# Reading a nanobody interface on protoporphyrinogen IX oxidase

The target is the flavodoxin domain of a menaquinone-dependent protoporphyrinogen IX oxidase from Eubacteriales.

Target sequence: MSNIIVVYRSKTGFVKNYAEWIAKAVGADLREAKGVEITDLMKYDTIVYGGGLYAGGINGFRLIKKNLDQLKGKRLIVFTSGASPVRPEVVDEVKKHNLNPEEQKQVQFFMMRGGFNYNKLSPIDKFLMSLRKIQLKSIKNPDADARGMLAAYSQPVDFTREKNIEPVVKAILAK

Starting nanobody (VHH): DVQLQASGGGSVQAGGSLRLSCVASQNNITFSFMGWYRQVPGSQRERVALIGDKNAIYAGSVEGRFTISRDNAKNSIYLQMNNLKPEDSAVYYCRAWRDGSYWGQGTQVTVSS

Folding the sequences together gives this model.
């Protein structure tokens, strides 16, 4: 018997999409991370944590990272979601930014493409992304990614796809 | 596209057994995982069993009584249901997953006291 929980922290809804798909796929409990304490997680054999990617950091990951000792013996799966295409070098960079080598042995890490919704950003994030917009507009021969990012400022884009949960579900089932 | 055909439902006395089968219409597609779900009217559809390549997970209420198995050559899954209880009465749906879900139409299981 496997008790499974998916906990998520989602500012713009993209991580929430993935968390819901994963929970439905495996029949897991689903909770938003706000208000979750480590003791709430103790009855589960598998804990899946999902957070949005912000400046290379996984939003809300402190819940898991600070409590790794208490979570020994459990299956720990972490995923994050950002707007950029998921490339192997990006995945490795984000993993190393959020997990030291010892933590990487305890946690299975995944990245899935999310989306971009400028209007839902915090004021600080809106400012930073406005600077990015100026950068993108200065490109003389923008590629498809640059053109898509520029368009996304006017019209939110959602790159989440249910198929992207497959590696996470396989990791849950591997036990 | 891909169609799932579920069969093997029916009526049985409590303590009895049933075997559900689910066959996918295309043999050349490898699904990442397949499973069985059930639904009682007025409730959400719940996972009964889910199977990847070889490993399976079960709902706590059926563990030890139900066994899911998978035959990739026939692109099929099965659910052996032993020691059935009235609480197991539901419509059972099979599911296959690859780039999204494919669902069968469901097969009724009724367990009488």
């Amino acid at each position: 018997m496997s008790n499974i929980i998916v906990v998520y922290r989602s500012k713009t809804g993209f991580v929430k999409n993935y968390a819901e798909w994963i929970a439905k796929a495996v029949g897991a409990d689903l909770r938003e991370a706000k208000g979750v304490e480590i003791t709430d997680l103790m009855k589960y054999d598998t804990i899946v944590y999902g957070g949005g990617l912000y400046a290379g950091g996984i939003n809300g990951f402190r819940l898991i990272k600070k409590n790794l000792d208490q979570l020994k013996g459990k299956r720990l799966i972490v995923f994050t979601s950002g707007a950029s295409p998921v490339r192997p070098e990006v995945v490795d960079e984000v993993k190393k930014h959020n997990l030291n080598p010892e933590e990487q042995k305890q946690v299975q890490f995944f990245m899935m493409r999310g989306g971009f919704n400028y209007n839902k950003l915090s004021p600080i994030d809106k400012f930073l992304m406005s600077l990015r917009k100026i950068q993108l507009k200065s490109i003389k021969n923008p590629d498809a990614d640059a053109r898509g990012m520029l368009a996304a400022y006017s019209q939110p884009v959602d790159f989440t796809r249910e198929k992207n949960i497959e590696p996470v579900v396989k990791a849950i089932l591997a036990k | 596209d891909v169609q799932l055909q579920a069969s093997g439902g029916g009526s049985v006395q409590a303590g009895g057994s049933l075997r559900l089968s689910c066959v996918a219409s295309q043999n050349n597609i490898t699904f990442s995982f397949m499973g069985w779900y059930r639904q009682v009217p007025g409730s959400q559809r719940e996972r009964v069993a889910l199977i990847g390549d070889k490993n399976a997970i079960y709902a706590g209420s059926v563990e030890g009584r139900f066994t899911i198995s998978r035959d990739n050559a026939k692109n099929s899954i099965y659910l052996q249901m032993n020691n059935l209880k009235p609480e197991d009465s539901a419509v059972y749906y099979c599911r296959a997953w690859r780039d999204g879900s494919y669902w069968g139409q469901g097969t009724q299981v009724t367990v009488s006291s």

Numbering is sequential along each chain and follows no antibody scheme. The site on the target centers on two helical stretches, K24 to V26 and E162 to L173. Target A25, V26, V169 and L173 offer nonpolar surface, as does I4 on a strand, while target E162, K163, E166 and K170 supply charges.

In the starting binder, F33 (CDR1), L50 and I57 (CDR2) gather around target L173, and W97 (CDR3) lies against the charged stretch. Framework residues Y37 and R47 hydrogen-bond to the backbone of target K24 to V26.

Every structure here, and every gain, loss or lack of effect, is estimated by computation rather than measured. Each mutant is compared with the baseline, the best design up to that point, and all swaps are in the binder.

## 1. S32Q

S32Q is predicted to be deleterious. In CDR1, S32 sits against target E166 and hydrogen-bonds to it. Glutamine can also donate a hydrogen bond but may be too long for this spacing, though the mutant cannot be placed reliably enough to tell. Serine stays.

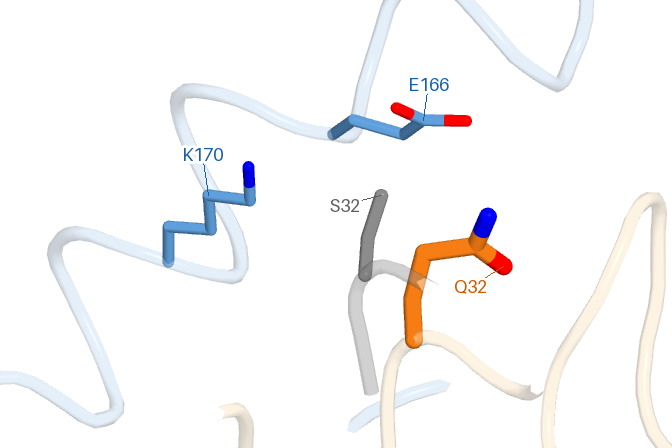
S32Q beside target E166 and K170, with the old side chain gray, the new one orange and the target's residues blue. In every panel, a dashed line is a polar contact in that particular model; the text goes by what most predictions agree on, which may be fewer bonds.

## 2. S32G + L50I

Together, S32G + L50I are predicted to be harmful, and neither is kept. Glycine removes the hydroxyl that bonds to target E166. Isoleucine branches closer to the backbone than leucine, which could spoil the fit against target V26 and L173. No dependable complex emerges, and either swap could be responsible.

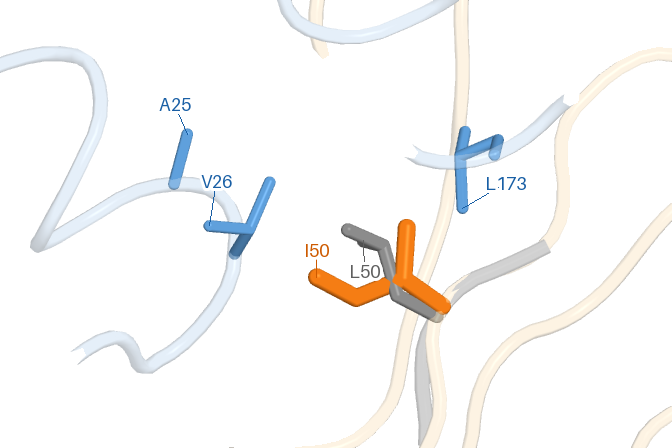
L50I with target A25, V26 and L173.

## 3. I57H

The prediction for I57H is also harmful, so the baseline stands. Binder I57 rests on target S2 and L173. Histidine's position is uncertain, but a flat, polar ring is plausibly a poorer partner for leucine than an aliphatic side chain is.

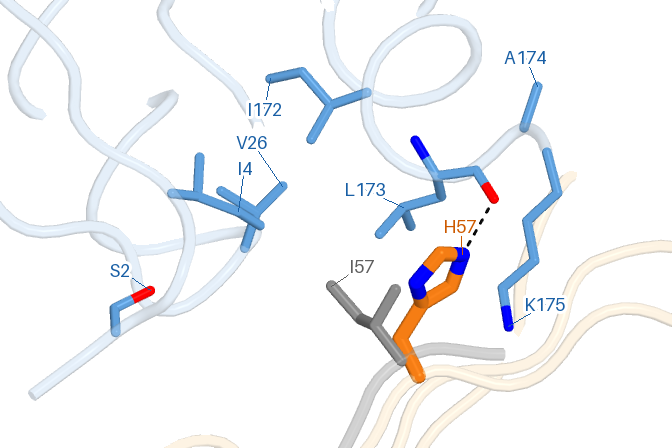
I57H near target S2, I4, V26 and L173.

## 4. S32T + I57L

S32T + I57L is predicted to be deleterious and is dropped. Both swaps are conservative: threonine retains a hydroxyl that could serve target E166, and leucine remains a nonpolar partner for target L173. With no trustworthy arrangement of the two proteins, the contacts cannot explain the loss or assign it to one swap.

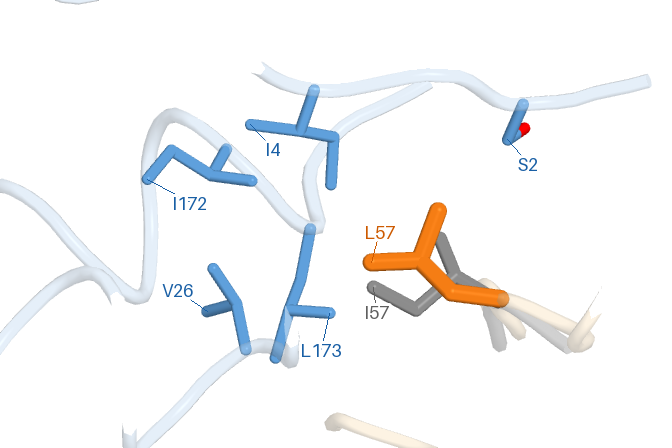
I57L among target S2, I4, V26, I172 and L173.

## 5. N55G

N55G is predicted to be beneficial and becomes the baseline. In CDR2, N55 hydrogen-bonds to the backbone of target L173 and leans on target K175, whereas glycine only grazes them. Meanwhile, binder Y58 gains a backbone hydrogen bond with target S2. Glycine allows backbone angles that other residues disfavor, so the loop may settle in a way that outweighs the lost contacts.

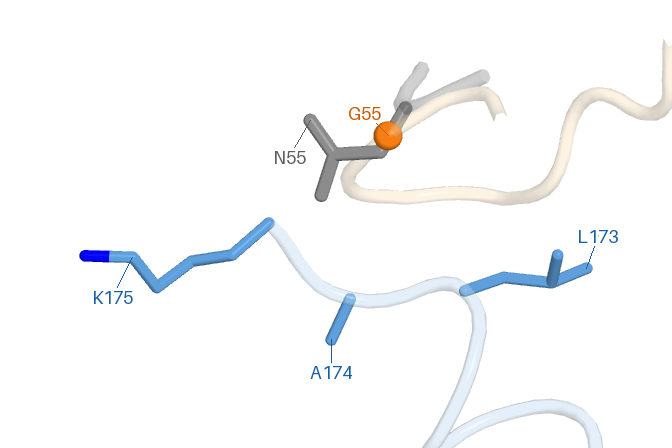
N55G next to target L173, A174 and K175.

## 6. G55N + I57G

A strongly harmful effect is predicted for G55N + I57G. One swap undoes the previous gain, and the other removes a side chain lying on target L173. Lost nonpolar contact probably adds to the cost of the reversal, although I57G is not tested alone and the mutant's geometry is unresolved. The baseline keeps G55 and I57.

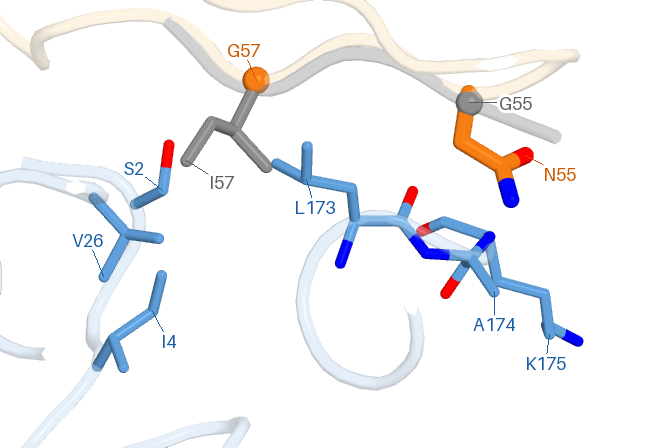
G55N + I57G laid onto the earlier design's pose, with target I4, V26, L173 and K175.

## 7. I51Y + G52R

I51Y + G52R is predicted to be highly deleterious and is discarded. Both original CDR2 residues only brush target L173. The swaps add considerable bulk and a positive charge, which might crowd the interface or distort the loop. That remains a guess, since no clear binding mode is found.

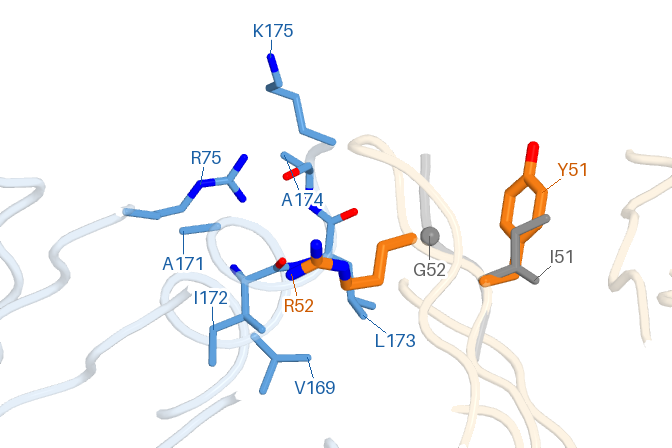
I51Y + G52R overlaid on the earlier design's pose, near target V169, I172 and L173.

## 8. F33L

F33L is predicted to be very harmful. The ring of binder F33 covers target V169 and L173, about one helical turn apart. Leucine is hydrophobic too, but may lack the breadth to span them in the same way. Its own contacts cannot be read with confidence, and phenylalanine remains.

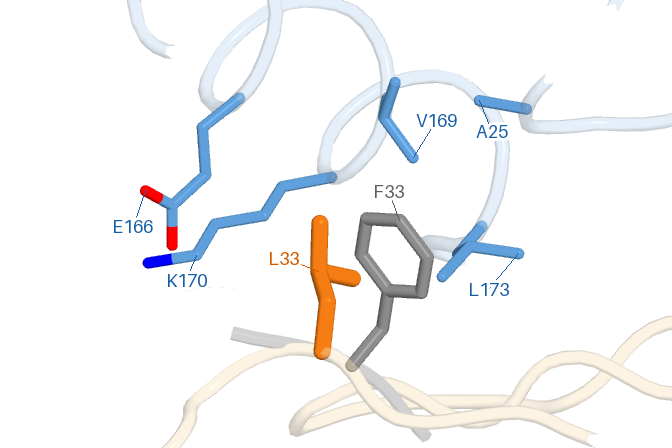
F33L facing target A25, E166, V169, K170 and L173.

## 9. W97F

W97F is predicted to be strongly beneficial and is carried forward with N55G. Phenylalanine touches the same target residues as tryptophan: E162, K163, I165 and E166. Even charged side chains have hydrocarbon stems on which a ring can rest.

The contacts change elsewhere. Binder R95 trades its hydrogen bond to the backbone of target A25 for a salt bridge with target E162, and binder S32 gains contact with target K170. The smaller ring may let its neighbors seat better, apparently enough to offset binder D99 approaching the similarly charged target E166.

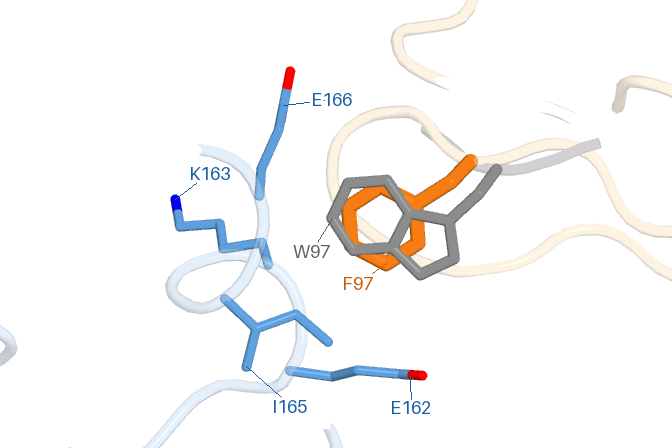
W97F against target E162, K163, I165 and E166.

## 10. D99W

The swap D99W is predicted to be deleterious. It removes the CDR3 negative charge near target E166 and gains a backbone hydrogen bond with that residue. Both changes look favorable, so the contacts do not account for the result. The baseline retains D99.

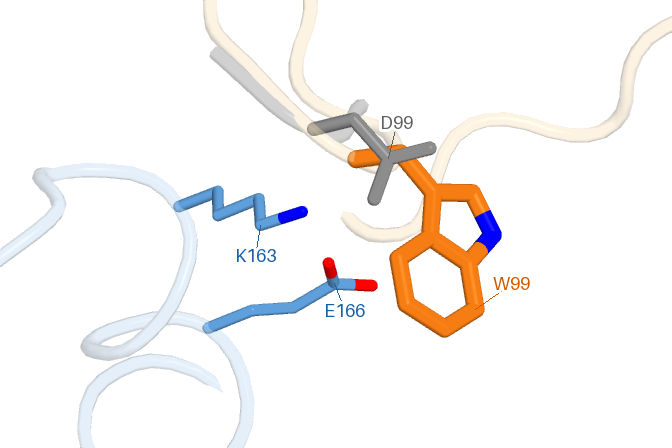
D99W alongside target K163 and E166.

## 11. F33L

On the baseline carrying F97, F33L is again predicted to be severely harmful and is rejected. The ring over target V169 and L173 is gone, and the mutant has no well-defined placement. The improvement in CDR3 does not seem to make this CDR1 contact dispensable.

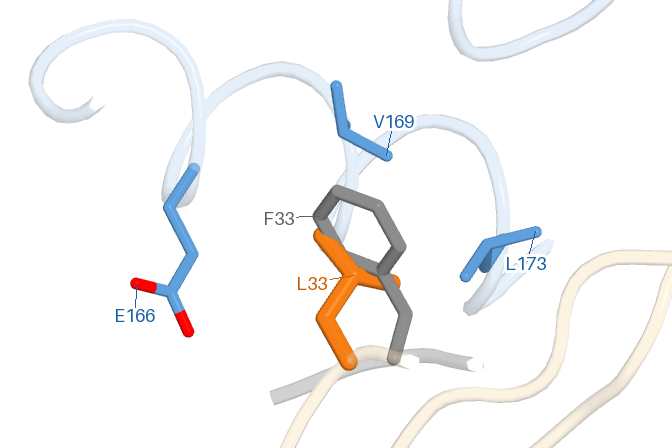
F33L with target E166, V169 and L173.

## 12. G52A + R95Y

The pair G52A + R95Y is predicted to be harmful, leaving the baseline unchanged. Alanine makes firmer contact with target L173, but tyrosine gives up the salt bridge to target E162 and hardly reaches target A25. Binder Y37 gains a hydrogen bond to the backbone of target K24, while binder S32, R47 and I57 lose contact with target K170, G27 and V26, respectively. The missing salt bridge is a reasonable suspect, but the two swaps cannot be separated.

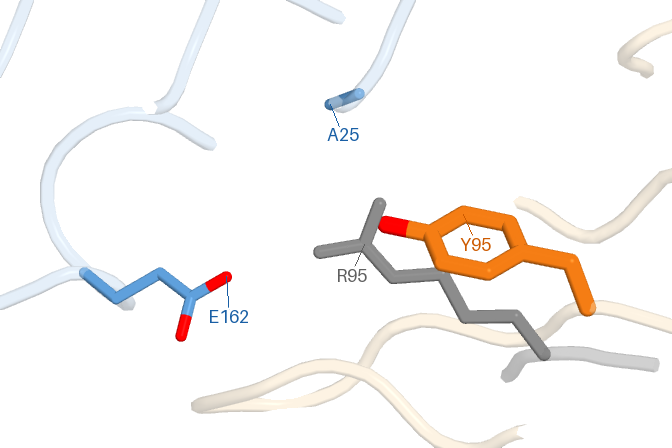
R95Y near target A25 and E162.

## 13. I51A + I57L

I51A + I57L is predicted to be helpful, and both swaps join the baseline. Binder position 51 only skims target L173 before and after. L57 keeps isoleucine's contacts with target V26 and L173 and also reaches target I4, so wider nonpolar coverage may explain the gain. Still, I57L also appears in the unfavorable mutant 4, with a different partner and baseline, and neither swap can take sole credit here.

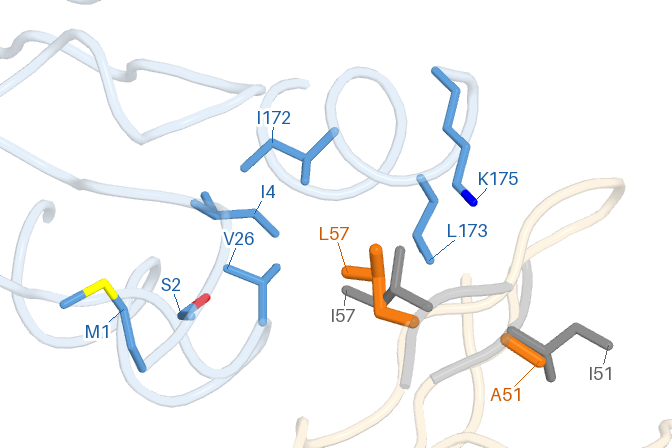
I51A + I57L among target I4, V26, I172 and L173.

## 14. F33L

With the revised CDR2 in place, F33L is still predicted to be strongly deleterious. This time its contacts can be read: leucine holds target V169 and picks up target E166 and K170, but loses target L173. Binder S32, Y37 and F97 also lose packing against target E166, A25 and K163, respectively. F33, which stays, thus appears to help position the wider binding face.

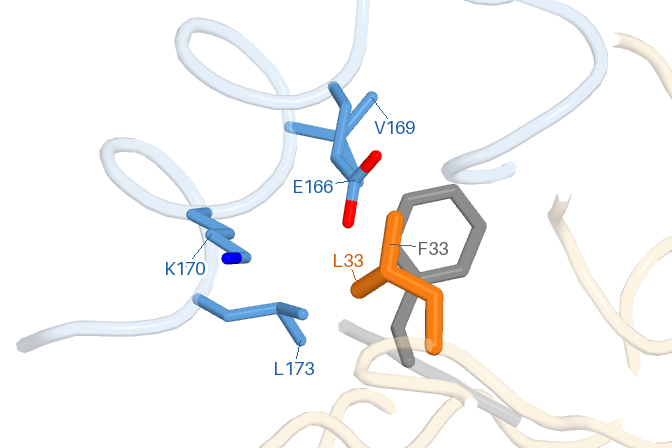
F33L beside target E166, V169, K170 and L173.

## 15. S101E

S101E is predicted to be very harmful and is not adopted. In CDR3, S101 hydrogen-bonds to target E162. Glutamate replaces that bond with a pair of nearby negative charges, and their repulsion is the likely cause. Binder S32, F33 and Y37 also lose packing against target K170, L173 and A25, respectively.

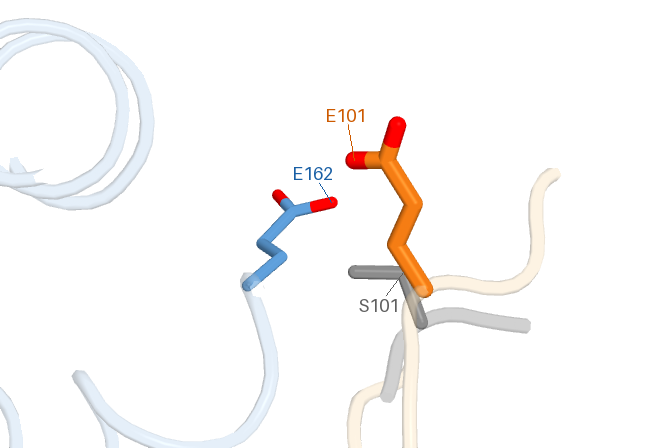
S101E next to target E162.

## 16. S32N

S32N is predicted to be neutral, so serine is retained. Asparagine preserves the hydrogen bond to target E166 but loses serine's packing against target E166 and K170, which binder F33 takes up. Binder F97 gains target A25 while losing target E162, K163 and I165. These exchanges may roughly cancel, and asparagine's shorter length could explain why it is tolerated where glutamine, on an earlier baseline, is not.

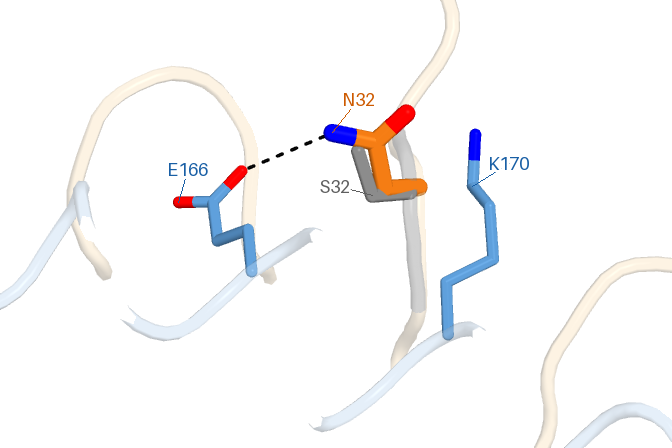
S32N with target E166 and K170.

## 17. R98H

R98H is predicted to be harmless but brings no gain, and the baseline keeps R98. Neither side chain makes consistent contact with the target from this CDR3 position, which fits the lack of effect.

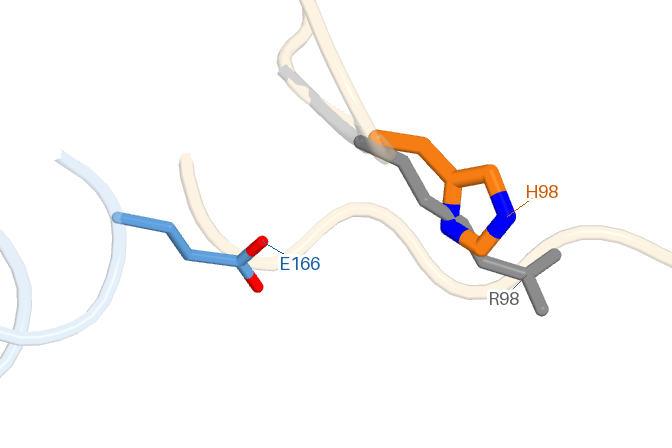
R98H shown with target E166.

## The resulting design

The best design is mutant 13, carrying I51A + N55G + I57L + W97F. It is predicted to be far better than the start, and its interface is modelled with confidence.

Final sequence: DVQLQASGGGSVQAGGSLRLSCVASQNNITFSFMGWYRQVPGSQRERVALAGDKGALYAGSVEGRFTISRDNAKNSIYLQMNNLKPEDSAVYYCRAFRDGSYWGQGTQVTVSS

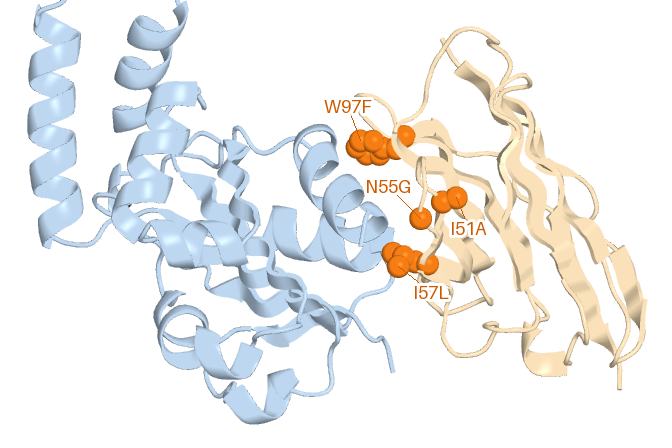
The whole final complex, with the target pale blue, the binder pale orange and the side chains that differ from the start as orange spheres.

## What this target wants from a binder

The predictions favor well-fitted nonpolar cover around target L173. Binder F33 spans target V169 and L173, L50 lies on target V26 and L173, and an aliphatic L57 extends to target I4. In the surrounding CDR2, they favor glycine at 55 and accept alanine at 51 alongside L57.

Along the charged helix, they prefer phenylalanine to tryptophan at binder position 97, with polar partners for the acids: R95 and S101 for target E162, and a short hydrogen-bond donor, serine or asparagine, at 32 for target E166. Binder Y37 and R47 bond to the target's backbone, though no swap tests them.

The predictions argue against leucine at binder position 33, glutamate at 101, glutamine at 32, histidine at 57, tryptophan at 99, and added bulk at 51 and 52 together.